The site's only positively charged side chain is an arginine on a strand of the target, and it sits beside a mostly greasy surface. An acid on the binder can pair with it, while the helices next to it offer tryptophan, phenylalanine, isoleucine and leucine for packing. The target is a DUF6573 family protein from Colwelliaceae, and the sequence shown may be one domain of it.

Target sequence: MDSELIDVSETAADVGYGFNTIGAPVFLTQKLWNLCVHWEQKNTDEQGFQEQNARLWDVLFICGTSLELNLQSFFNSMSHQYSILVIPRDGTSTAPVRAQLEASGNSEQGTLEIDLIDLVPNESEAW

The binder is a 65-residue minibinder. Two of its helices and the loop between them face the target.

Starting design: MKTKEEKIEELEEEQKEPYNEALEELIEVVAINGSQSKEAKELHKEIVKVLNKYRKALKKILESN

Folding the sequences together gives this model.
């Protein structure tokens, strides 16, 4: 596996909600980070203005809120799927798409890892 | 006639669609306004109120004879 994990535990603690209930360190996969979080000036030049920290907060806020609503299911399966709307860092997109995400628990390490499953068109809303 | 398990399943089925609708609205509000906006925070508070009503209803079922 060529991916490295990015530790976002400090921000997850600031978000709170389900992250506080679970209490585990929180990591993002490189795939999720690169497409839905990371943002530089060159990306703004190509795709319009975004802020990396705001993008990180959006990923975590929806996760923490939806985890809190689904704690029983999460503890049964150690998996929680959710979605956000995000402009992916792909050099071309200027409108949000739906990012399908999965937060998985690792009971041996006691950690929570969030991964990007798919990017799909936002069919529920015209953009 | 209904068991506790059956009452719980009915409660969960009744809550499934309202929860999904609230989360979709939150996803859209966050996309428009940002997750740290007043709009997102206020909608989150409304979602928590619904969750607390569900938890109270569940507690009553679990404590019933």
């Amino acid at each position: 596996m060529d991916s490295e994990l990015i530790d976002v535990s400090e921000t997850a603690a600031d978000v709170g909600y389900g992250f506080n209930t679970i209490g585990a360190p929180v990591f993002l996969t490189q795939k999720l980070w690169n497409l839905c979080v990371h943002w530089e000036q060159k990306n703004t030049d190509e795709q319009g203005f975004q802020e990396q920290n705001a993008r990180l907060w959006d990923v975590l806020f929806i996760c923490g809120t939806s985890l809190e609503l689904n704690l029983q299911s999460f503890f049964n399966s150690m998996s929680h799927q959710y979605s956000i709307l995000v402009i992916p860092r792909d050099g071309t997109s200027t409108a949000p798409v739906r990012a399908q995400l999965e937060a998985s628990g690792n009971s041996e390490q006691g950690t929570l890892e969030i991964d990007l499953i798919d990017l799909v068109p936002n069919e529920s809303e015209a953009w | 006639m209904k068991t506790k398990e059956e009452k719980i399943e009915e409660l969960e089925e009744e809550q499934k669609e309202p929860y999904n609708e609230a989360l979709e609205e939150l996803i859209e509000v966050v996309a428009i306004n940002g997750s740290q906006s007043k709009e997102a925070k206020e909608l989150h508070k409304e979602i928590v109120k619904v969750l607390n009503k569900y938890r109270k209803a569940l507690k009553k079922i679990l404590e019933s004879n």

All the structures here are computer models, and the effects on binding are estimates drawn from them; no experiment has tested either. Each design changes the working design, which is the starting design at first. A design that ranks better becomes the working design, and otherwise its edits are dropped.

## Design 1: E24M/Q36E/L51P

In the working design, Glu24 on helix 1 forms a salt bridge with target Arg98. Gln36, in the loop, packs on Trp57, and Leu51 on helix 2 packs on Glu68 and Leu69. The three edits together rank far worse, and the working design stays. The model finds no binding pose it can trust, so there are no new contacts to read. Methionine cannot pair with Arg98 and proline tends to break helices, so either may contribute, but the edits are not separated here.

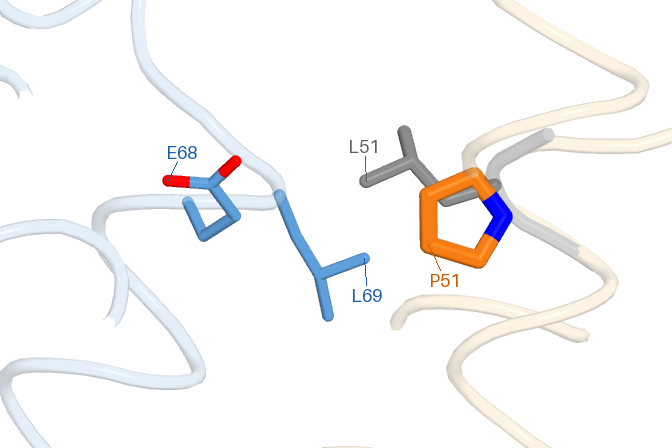
L51P near target Glu68 and Leu69, with the old side chain in gray, the new one in orange and target residues in blue, laid onto the earlier pose. Only one of the repeated predictions is pictured each time, with dashes for its possible hydrogen bonds; the discussion ignores those that don't recur across predictions.

## Design 2: V30L

Val30 sits on helix 1 and packs on target Asp58, Phe61 and Ile62. Changing it to leucine is predicted to destabilize the complex, so valine stays. Leu30 keeps only Asp58, and the binder shifts. Leu23 loses Ser66 and Leu69, and Leu26 loses Ile62. Lys16 and Tyr19 gain hydrogen bonds to Asn70 and Thr65, which do not make up for this in the ranking. Leucine's extra bulk probably fits poorly here.

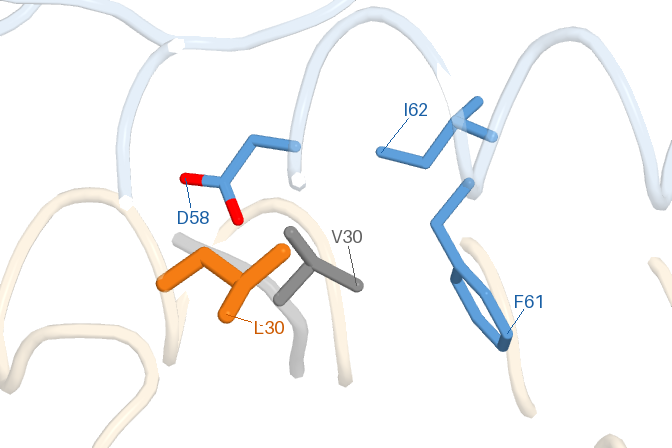
V30L beside target Asp58, Phe61 and Ile62.

## Design 3: H44V

His44, on helix 2, packs on target Tyr17, Phe61 and Thr65 and hydrogen-bonds to Thr65. With valine there, the design underperforms by a wide margin in silico, and histidine is kept. No dependable pose emerges. Valine's side chain is shorter and cannot hydrogen-bond, which may leave Thr65 without its partner.

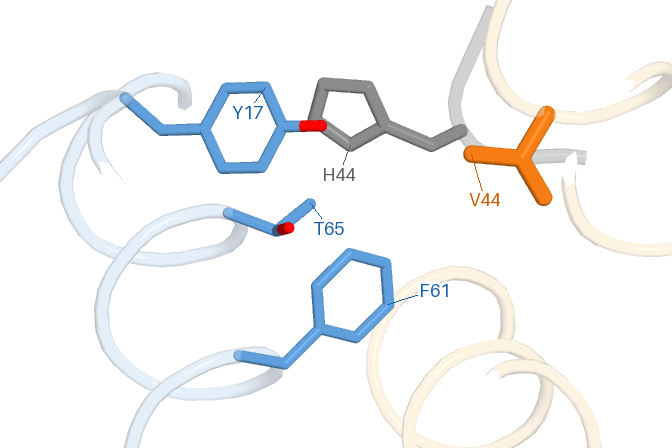
H44V near target Tyr17, Phe61 and Thr65, laid onto the earlier pose.

## Design 4: E24M/Q36M/A40P

Glu24 pairs with target Arg98, Gln36 packs on Trp57, and Ala40, on helix 2, packs on Phe61. Together these edits are expected to hurt binding badly, and none is carried forward. The model does not settle on a way to dock the binder. Losing the charge at position 24 and placing a proline in helix 2 are both plausible causes, but this design cannot tell them apart.

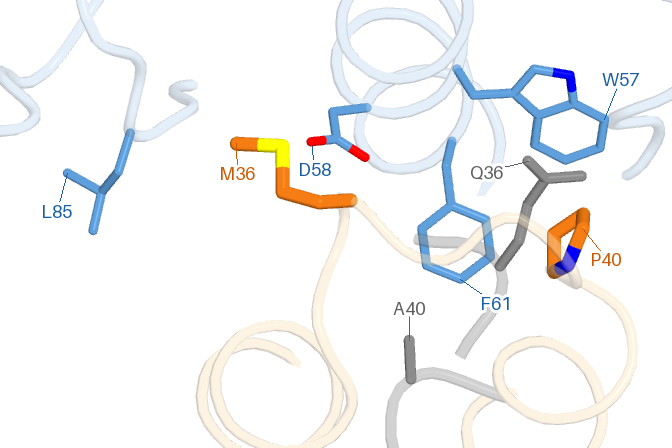
Q36M and A40P near target Trp57, Asp58, Phe61 and Leu85, laid onto the earlier pose.

## Design 5: I47P

Ile47 lies in helix 2 and packs on target Leu69. The proline edit ranks worse, so isoleucine remains. Pro47 makes only slight contact with Phe61, and the binder moves. Leu23 comes away from Ser66 and Leu69, and Leu26 from Ile62, while Lys16 and Tyr19 pick up hydrogen bonds to Asn70 and Thr65. A likely reason is that proline disturbs the helix as well as removing a greasy side chain.

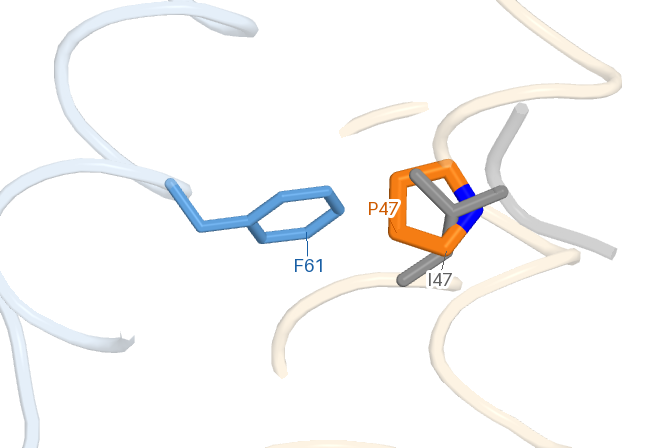
I47P near target Phe61, with the old binder laid onto the new pose.

## Design 6: L23M/A31T/A40L

Leu23 packs on target Ser66 and Leu69, Ala31 on Leu85, and Ala40 on Phe61. The combination is predicted to destabilize the complex strongly, and the working design is unchanged. Again the model gives no reliable pose. Two of the edits enlarge an alanine that lies against the target, so crowding is possible, though no single edit can be blamed.

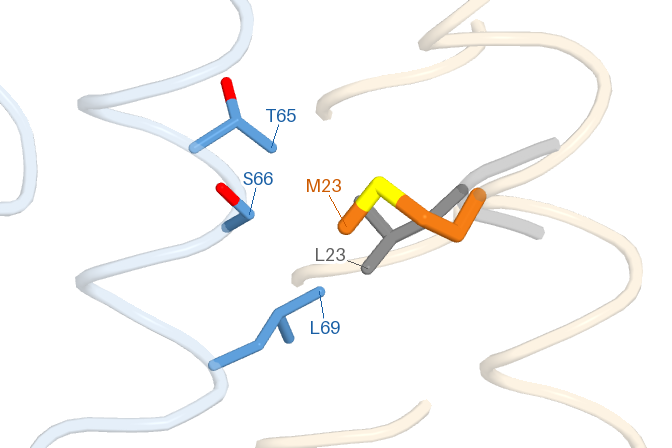
L23M near target Thr65, Ser66 and Leu69, laid onto the earlier pose.

## Design 7: L26M/E28P/L51S

Leu26, on helix 1, packs on target Phe61, Ile62 and Thr65. Glu28 only grazes Leu85, and Leu51 packs on Glu68 and Leu69. As a set, the edits rank far worse and are dropped. The predicted binding mode is too uncertain to interpret. A proline within helix 1 is one plausible cause, and the loss of leucine's greasy surface at position 51 is another.

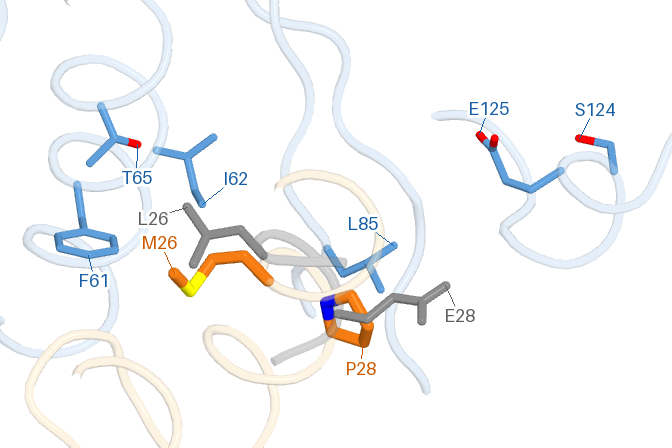
L26M and E28P near target Phe61, Ile62, Thr65 and Leu85.

## Design 8: K49E

Lys49 is on helix 2 and has no lasting contact with the target. Changing it to glutamate is predicted to stabilize the complex, and K49E joins the working design. Glu49 does not touch the target either. The one recorded gain is elsewhere, where His44 now hydrogen-bonds to target Tyr17. The contacts do not show how the new charge would bring this about.

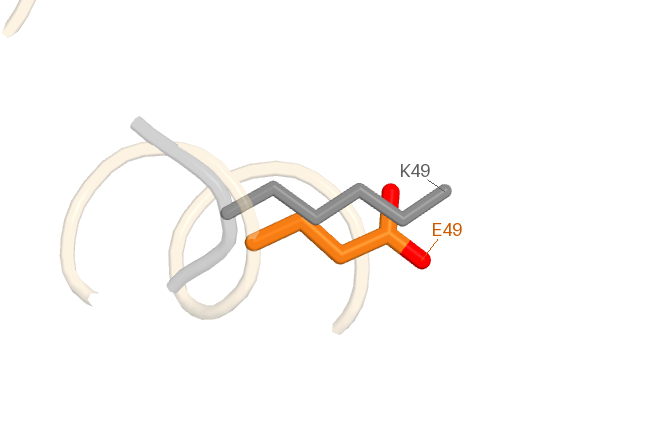
K49E on helix 2, with no target residue close enough to be drawn.

## Design 9: S35Y/L51V/R55T

Ser35, in the loop, packs on target Asp58 and Phe61 and hydrogen-bonds to Asp58 through both its backbone and its side chain. Leu51 packs on Leu69, and Arg55 forms a salt bridge with Glu68. This triple edit is expected to hurt binding severely, so the working design keeps all three residues. No trustworthy pose is found. Tyrosine is much bulkier than serine, and threonine cannot replace arginine's charge. Both may matter, but their shares are unknown.

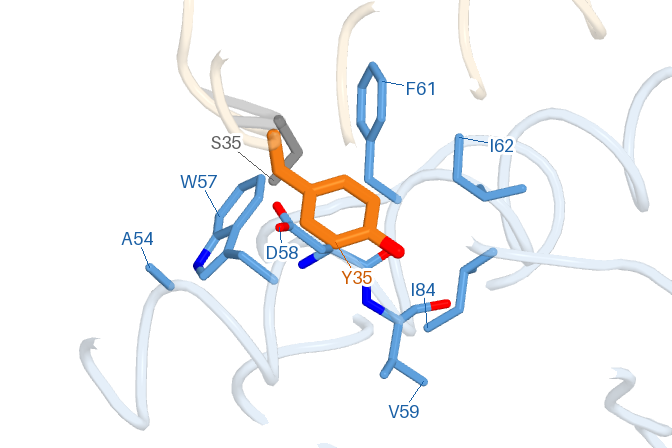
S35Y near target Trp57, Asp58 and Phe61, laid onto the earlier pose.

## Design 10: E24S

Glu24 again forms its salt bridge with target Arg98, and this time it is the only residue edited. The serine version ranks far worse, and glutamate stays. Ser24 has no steady contact with the target. Serine is short and uncharged, so the most likely cause is that Arg98 loses its partner.

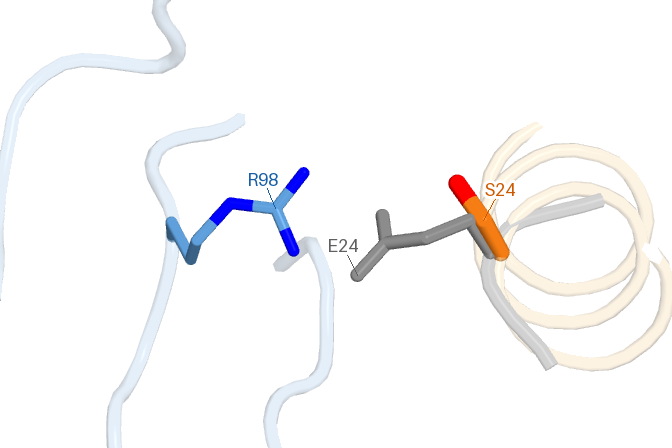
E24S near target Arg98.

## Design 11: A31F

Ala31 is a small residue on helix 1 that packs on target Leu85. With phenylalanine in its place, the design falls far behind the working design in silico, and alanine is retained. Phe31 does gain contacts, packing on Leu85, Val86, Ile87 and Pro96. But the binder shifts, Leu26 loses Thr65, and Ser35 loses two of its hydrogen bonds to Asp58. The large ring probably pushes the helix out of place.

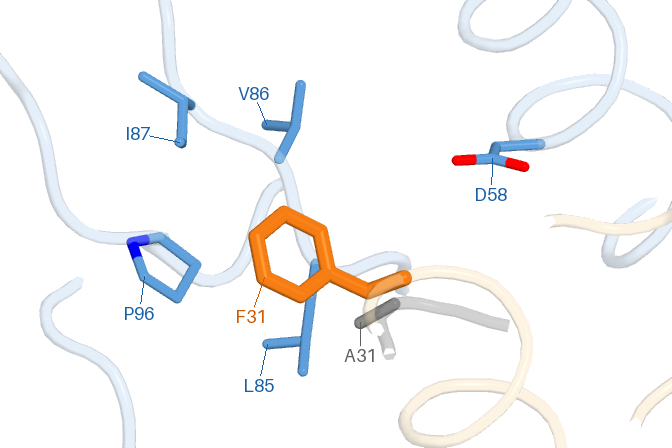
A31F near target Leu85, Val86, Ile87 and Pro96, with Asp58 also drawn.

## Design 12: V48M

Val48, on helix 2, makes no steady contact with the target. The methionine edit is expected to help, and V48M is carried forward with K49E. Met48 now lightly touches target Thr65 and Leu69. The longer, flexible, greasy side chain probably reaches a surface that valine cannot.

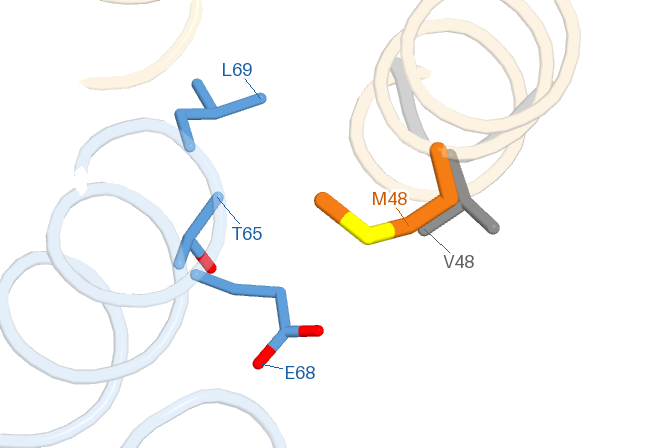
V48M near target Thr65, Glu68 and Leu69.

## Design 13: E12M/E28Q/H44Q

On helix 1, Glu12 lightly touches target Gln72 and Glu28 grazes Leu85. His44 packs on Tyr17, Phe61 and Thr65 and hydrogen-bonds to Tyr17 and Thr65. The three edits together outperform the working design in silico, and all of them are kept. Met12 still brushes Gln72, and Gln28 touches Leu85 and Arg98 lightly. Gln44 packs on Tyr17 and Phe61 and keeps the hydrogen bond to Thr65, while Met48 now packs on Tyr17 and Thr65. Glutamine is polar like histidine, which may be why Thr65 keeps its partner. The gain belongs to the set, not to any one edit.

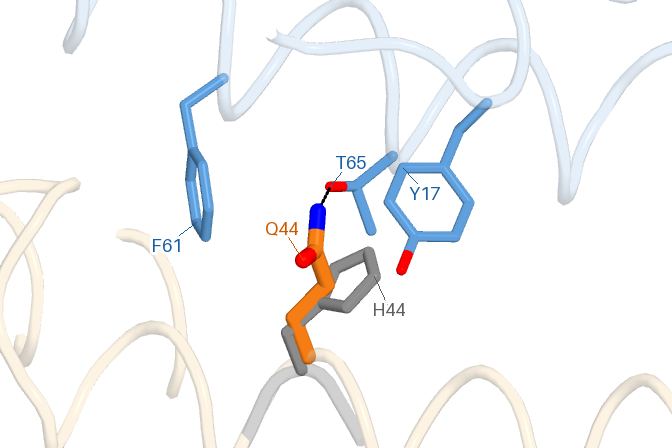
H44Q near target Tyr17, Phe61 and Thr65.

## Design 14: A31G

Ala31 packs on target Leu85, and glycine removes its side chain altogether. The predicted stability is essentially unchanged, so the working design keeps alanine. Gly31 only skims Leu85. A single methyl group probably contributes little to this contact.

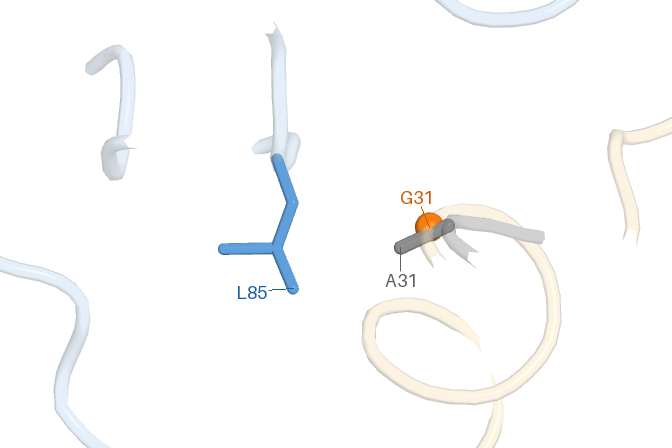
A31G near target Leu85.

## Design 15: K41Q

Lys41, on helix 2, barely reaches target Phe61. Changing it to glutamine ranks far worse, and lysine stays. Gln41 has no steady contact, and the binder shifts. Glu24 loses its salt bridge with Arg98, and Leu23 loses Ser66 and Leu69. Lys16 and Tyr19 gain new contacts with Asn70, Thr65 and Ser66. The lost salt bridge may explain much of the drop, but the contacts do not show why this edit moves the binder.

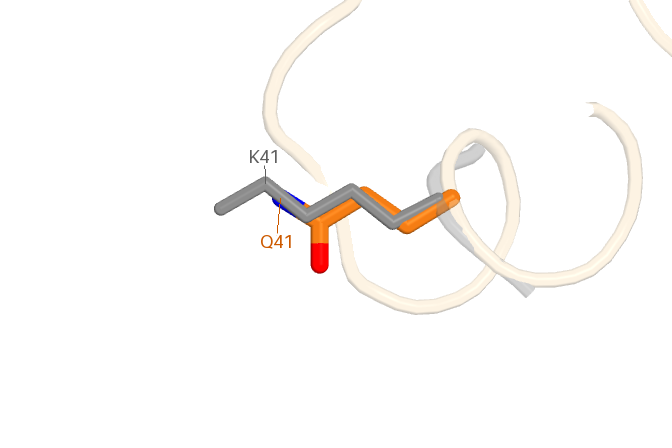
K41Q on helix 2, with the old binder laid onto the new pose and no target residue close enough to be drawn.

## Design 16: A31G/Q36K/N52D

Ala31 packs on target Leu85 and Gln36 on Trp57, while Asn52, on helix 2, has no steady contact. The combination ranks level with the working design and is not adopted. Gly31 just grazes Leu85, Lys36 still packs on Trp57, and Asp52 stays clear of the target. Ser35 loses a hydrogen bond to the backbone of Trp57, at no visible cost. Lysine is probably long enough to cover the tryptophan as glutamine does.

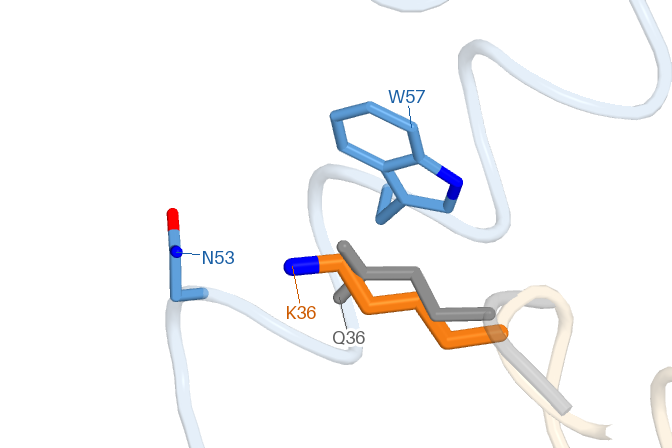
Q36K near target Asn53 and Trp57.

## Design 17: Y19F/L23M/L51S

Tyr19 packs on target Leu69, Leu23 on Ser66 and Leu69, and Leu51 on Glu68 and Leu69. These edits leave the predicted ranking about where it was, so the working design does not change. Phe19 still packs on Leu69, and Met23 packs on Thr65, Ser66 and Leu69. Ser51 hardly reaches Leu69, while Arg55 now also packs on Glu68. The aromatic and greasy contacts that remain probably make up for the weaker one at position 51.

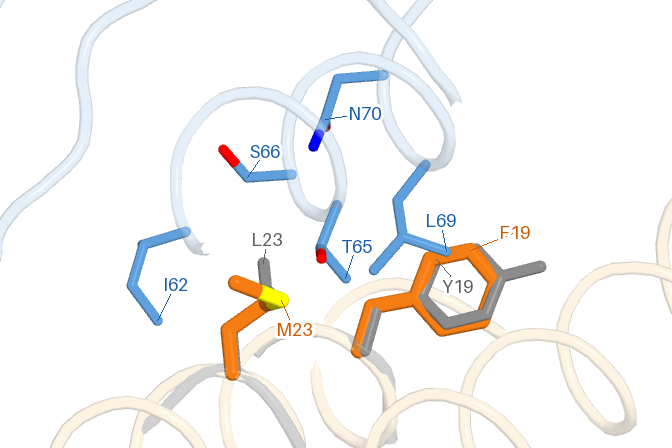
Y19F and L23M near target Ile62, Thr65, Ser66, Leu69 and Asn70.

## Design 18: Q36K

Gln36 packs on target Trp57, and here it is edited alone. The lysine version neither helps nor hurts noticeably in the prediction, and glutamine is kept. Lys36 packs on Trp57 too, though Ser35 again loses its hydrogen bond to that residue's backbone. The simplest reading is that the position needs reach more than a particular polar group.

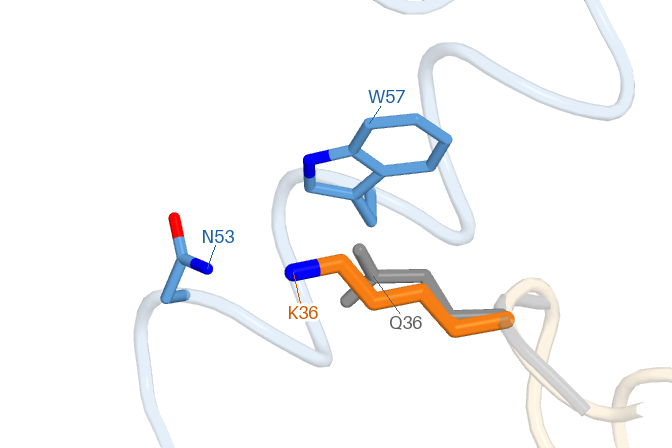
Q36K near target Asn53 and Trp57, edited on its own.

## Design 19: I27L/K41M/R55H

Ile27, on helix 1, packs on target Ile62, Ser83, Ile84 and Leu85. Lys41 lightly touches Phe61, and Arg55 forms a salt bridge with Glu68. Together the edits are predicted to destabilize the complex strongly, and all three are rejected. Leu27 keeps only Leu85, and Met41 has no steady contact. His55 packs on Tyr17 and Glu68 and hydrogen-bonds to Glu68. The binder shifts, breaking the Glu24–Arg98 salt bridge and pulling Leu23 off Ser66 and Leu69. That broken charge pair is a likely part of the cost, whichever edit sets off the shift.

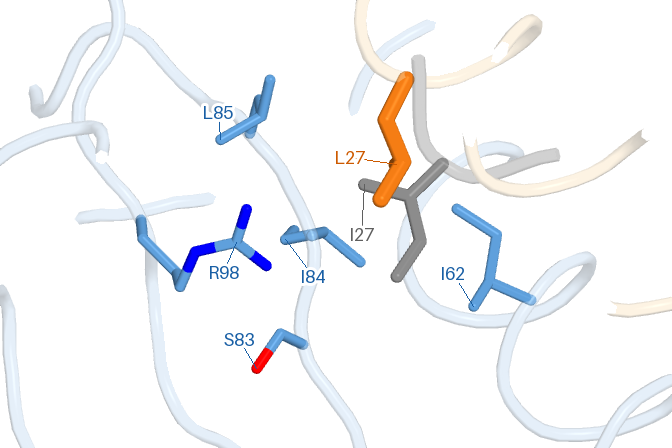
I27L near target Ile62, Ser83, Ile84, Leu85 and Arg98.

## The overall best design

The best design is the one reached at Design 13. It carries E12M, E28Q, H44Q, V48M and K49E, and ranks far better than the starting design in the predictions.

Final design: MKTKEEKIEELMEEQKEPYNEALEELIQVVAINGSQSKEAKELQKEIMEVLNKYRKALKKILESN

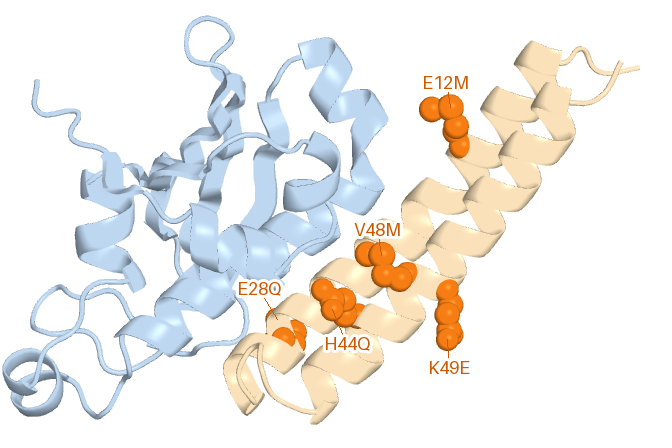
The whole final complex, with the target in pale blue, the binder in pale orange and the side chains that differ from the start as orange spheres.

## What this target wants from a binder

The predictions favor an acid at position 24 to pair with target Arg98. Serine alone there is very costly, and both sets containing methionine fail as well.

Along helix 1, greasy side chains at 23, 26, 27 and 30 cover the target from Leu69 and Phe61 to Leu85. Valine suits position 30 better than leucine. Methionine at 23 is tolerated in one set but appears in a failed one too, so it remains an open option. Position 31 should stay small: glycine matches alanine, while phenylalanine shifts the binder.

In the loop, Ser35 offers hydrogen bonds to Asp58. Its only replacement, tyrosine, fails in a mixed set, so keeping serine is the cautious choice. Position 36 needs a side chain long enough to cover Trp57, and glutamine and lysine do equally well.

On helix 2, position 44 favors a polar side chain that can hydrogen-bond to Thr65. Histidine and glutamine both do this, and valine fails. Methionine at 48 adds useful greasy reach. Position 47 favors isoleucine over proline, and prolines elsewhere in the helices appear only in failed sets. Lys41 is best left alone, although its contacts do not explain why. Position 51 is less clear, since serine there is tolerated in one set and present in a failed one. Arg55 pairs with Glu68, but its replacements were tried only alongside other edits.

Above all, the predictions warn against edits that move the binder. New contacts elsewhere did not make up for a lost fit along helix 1.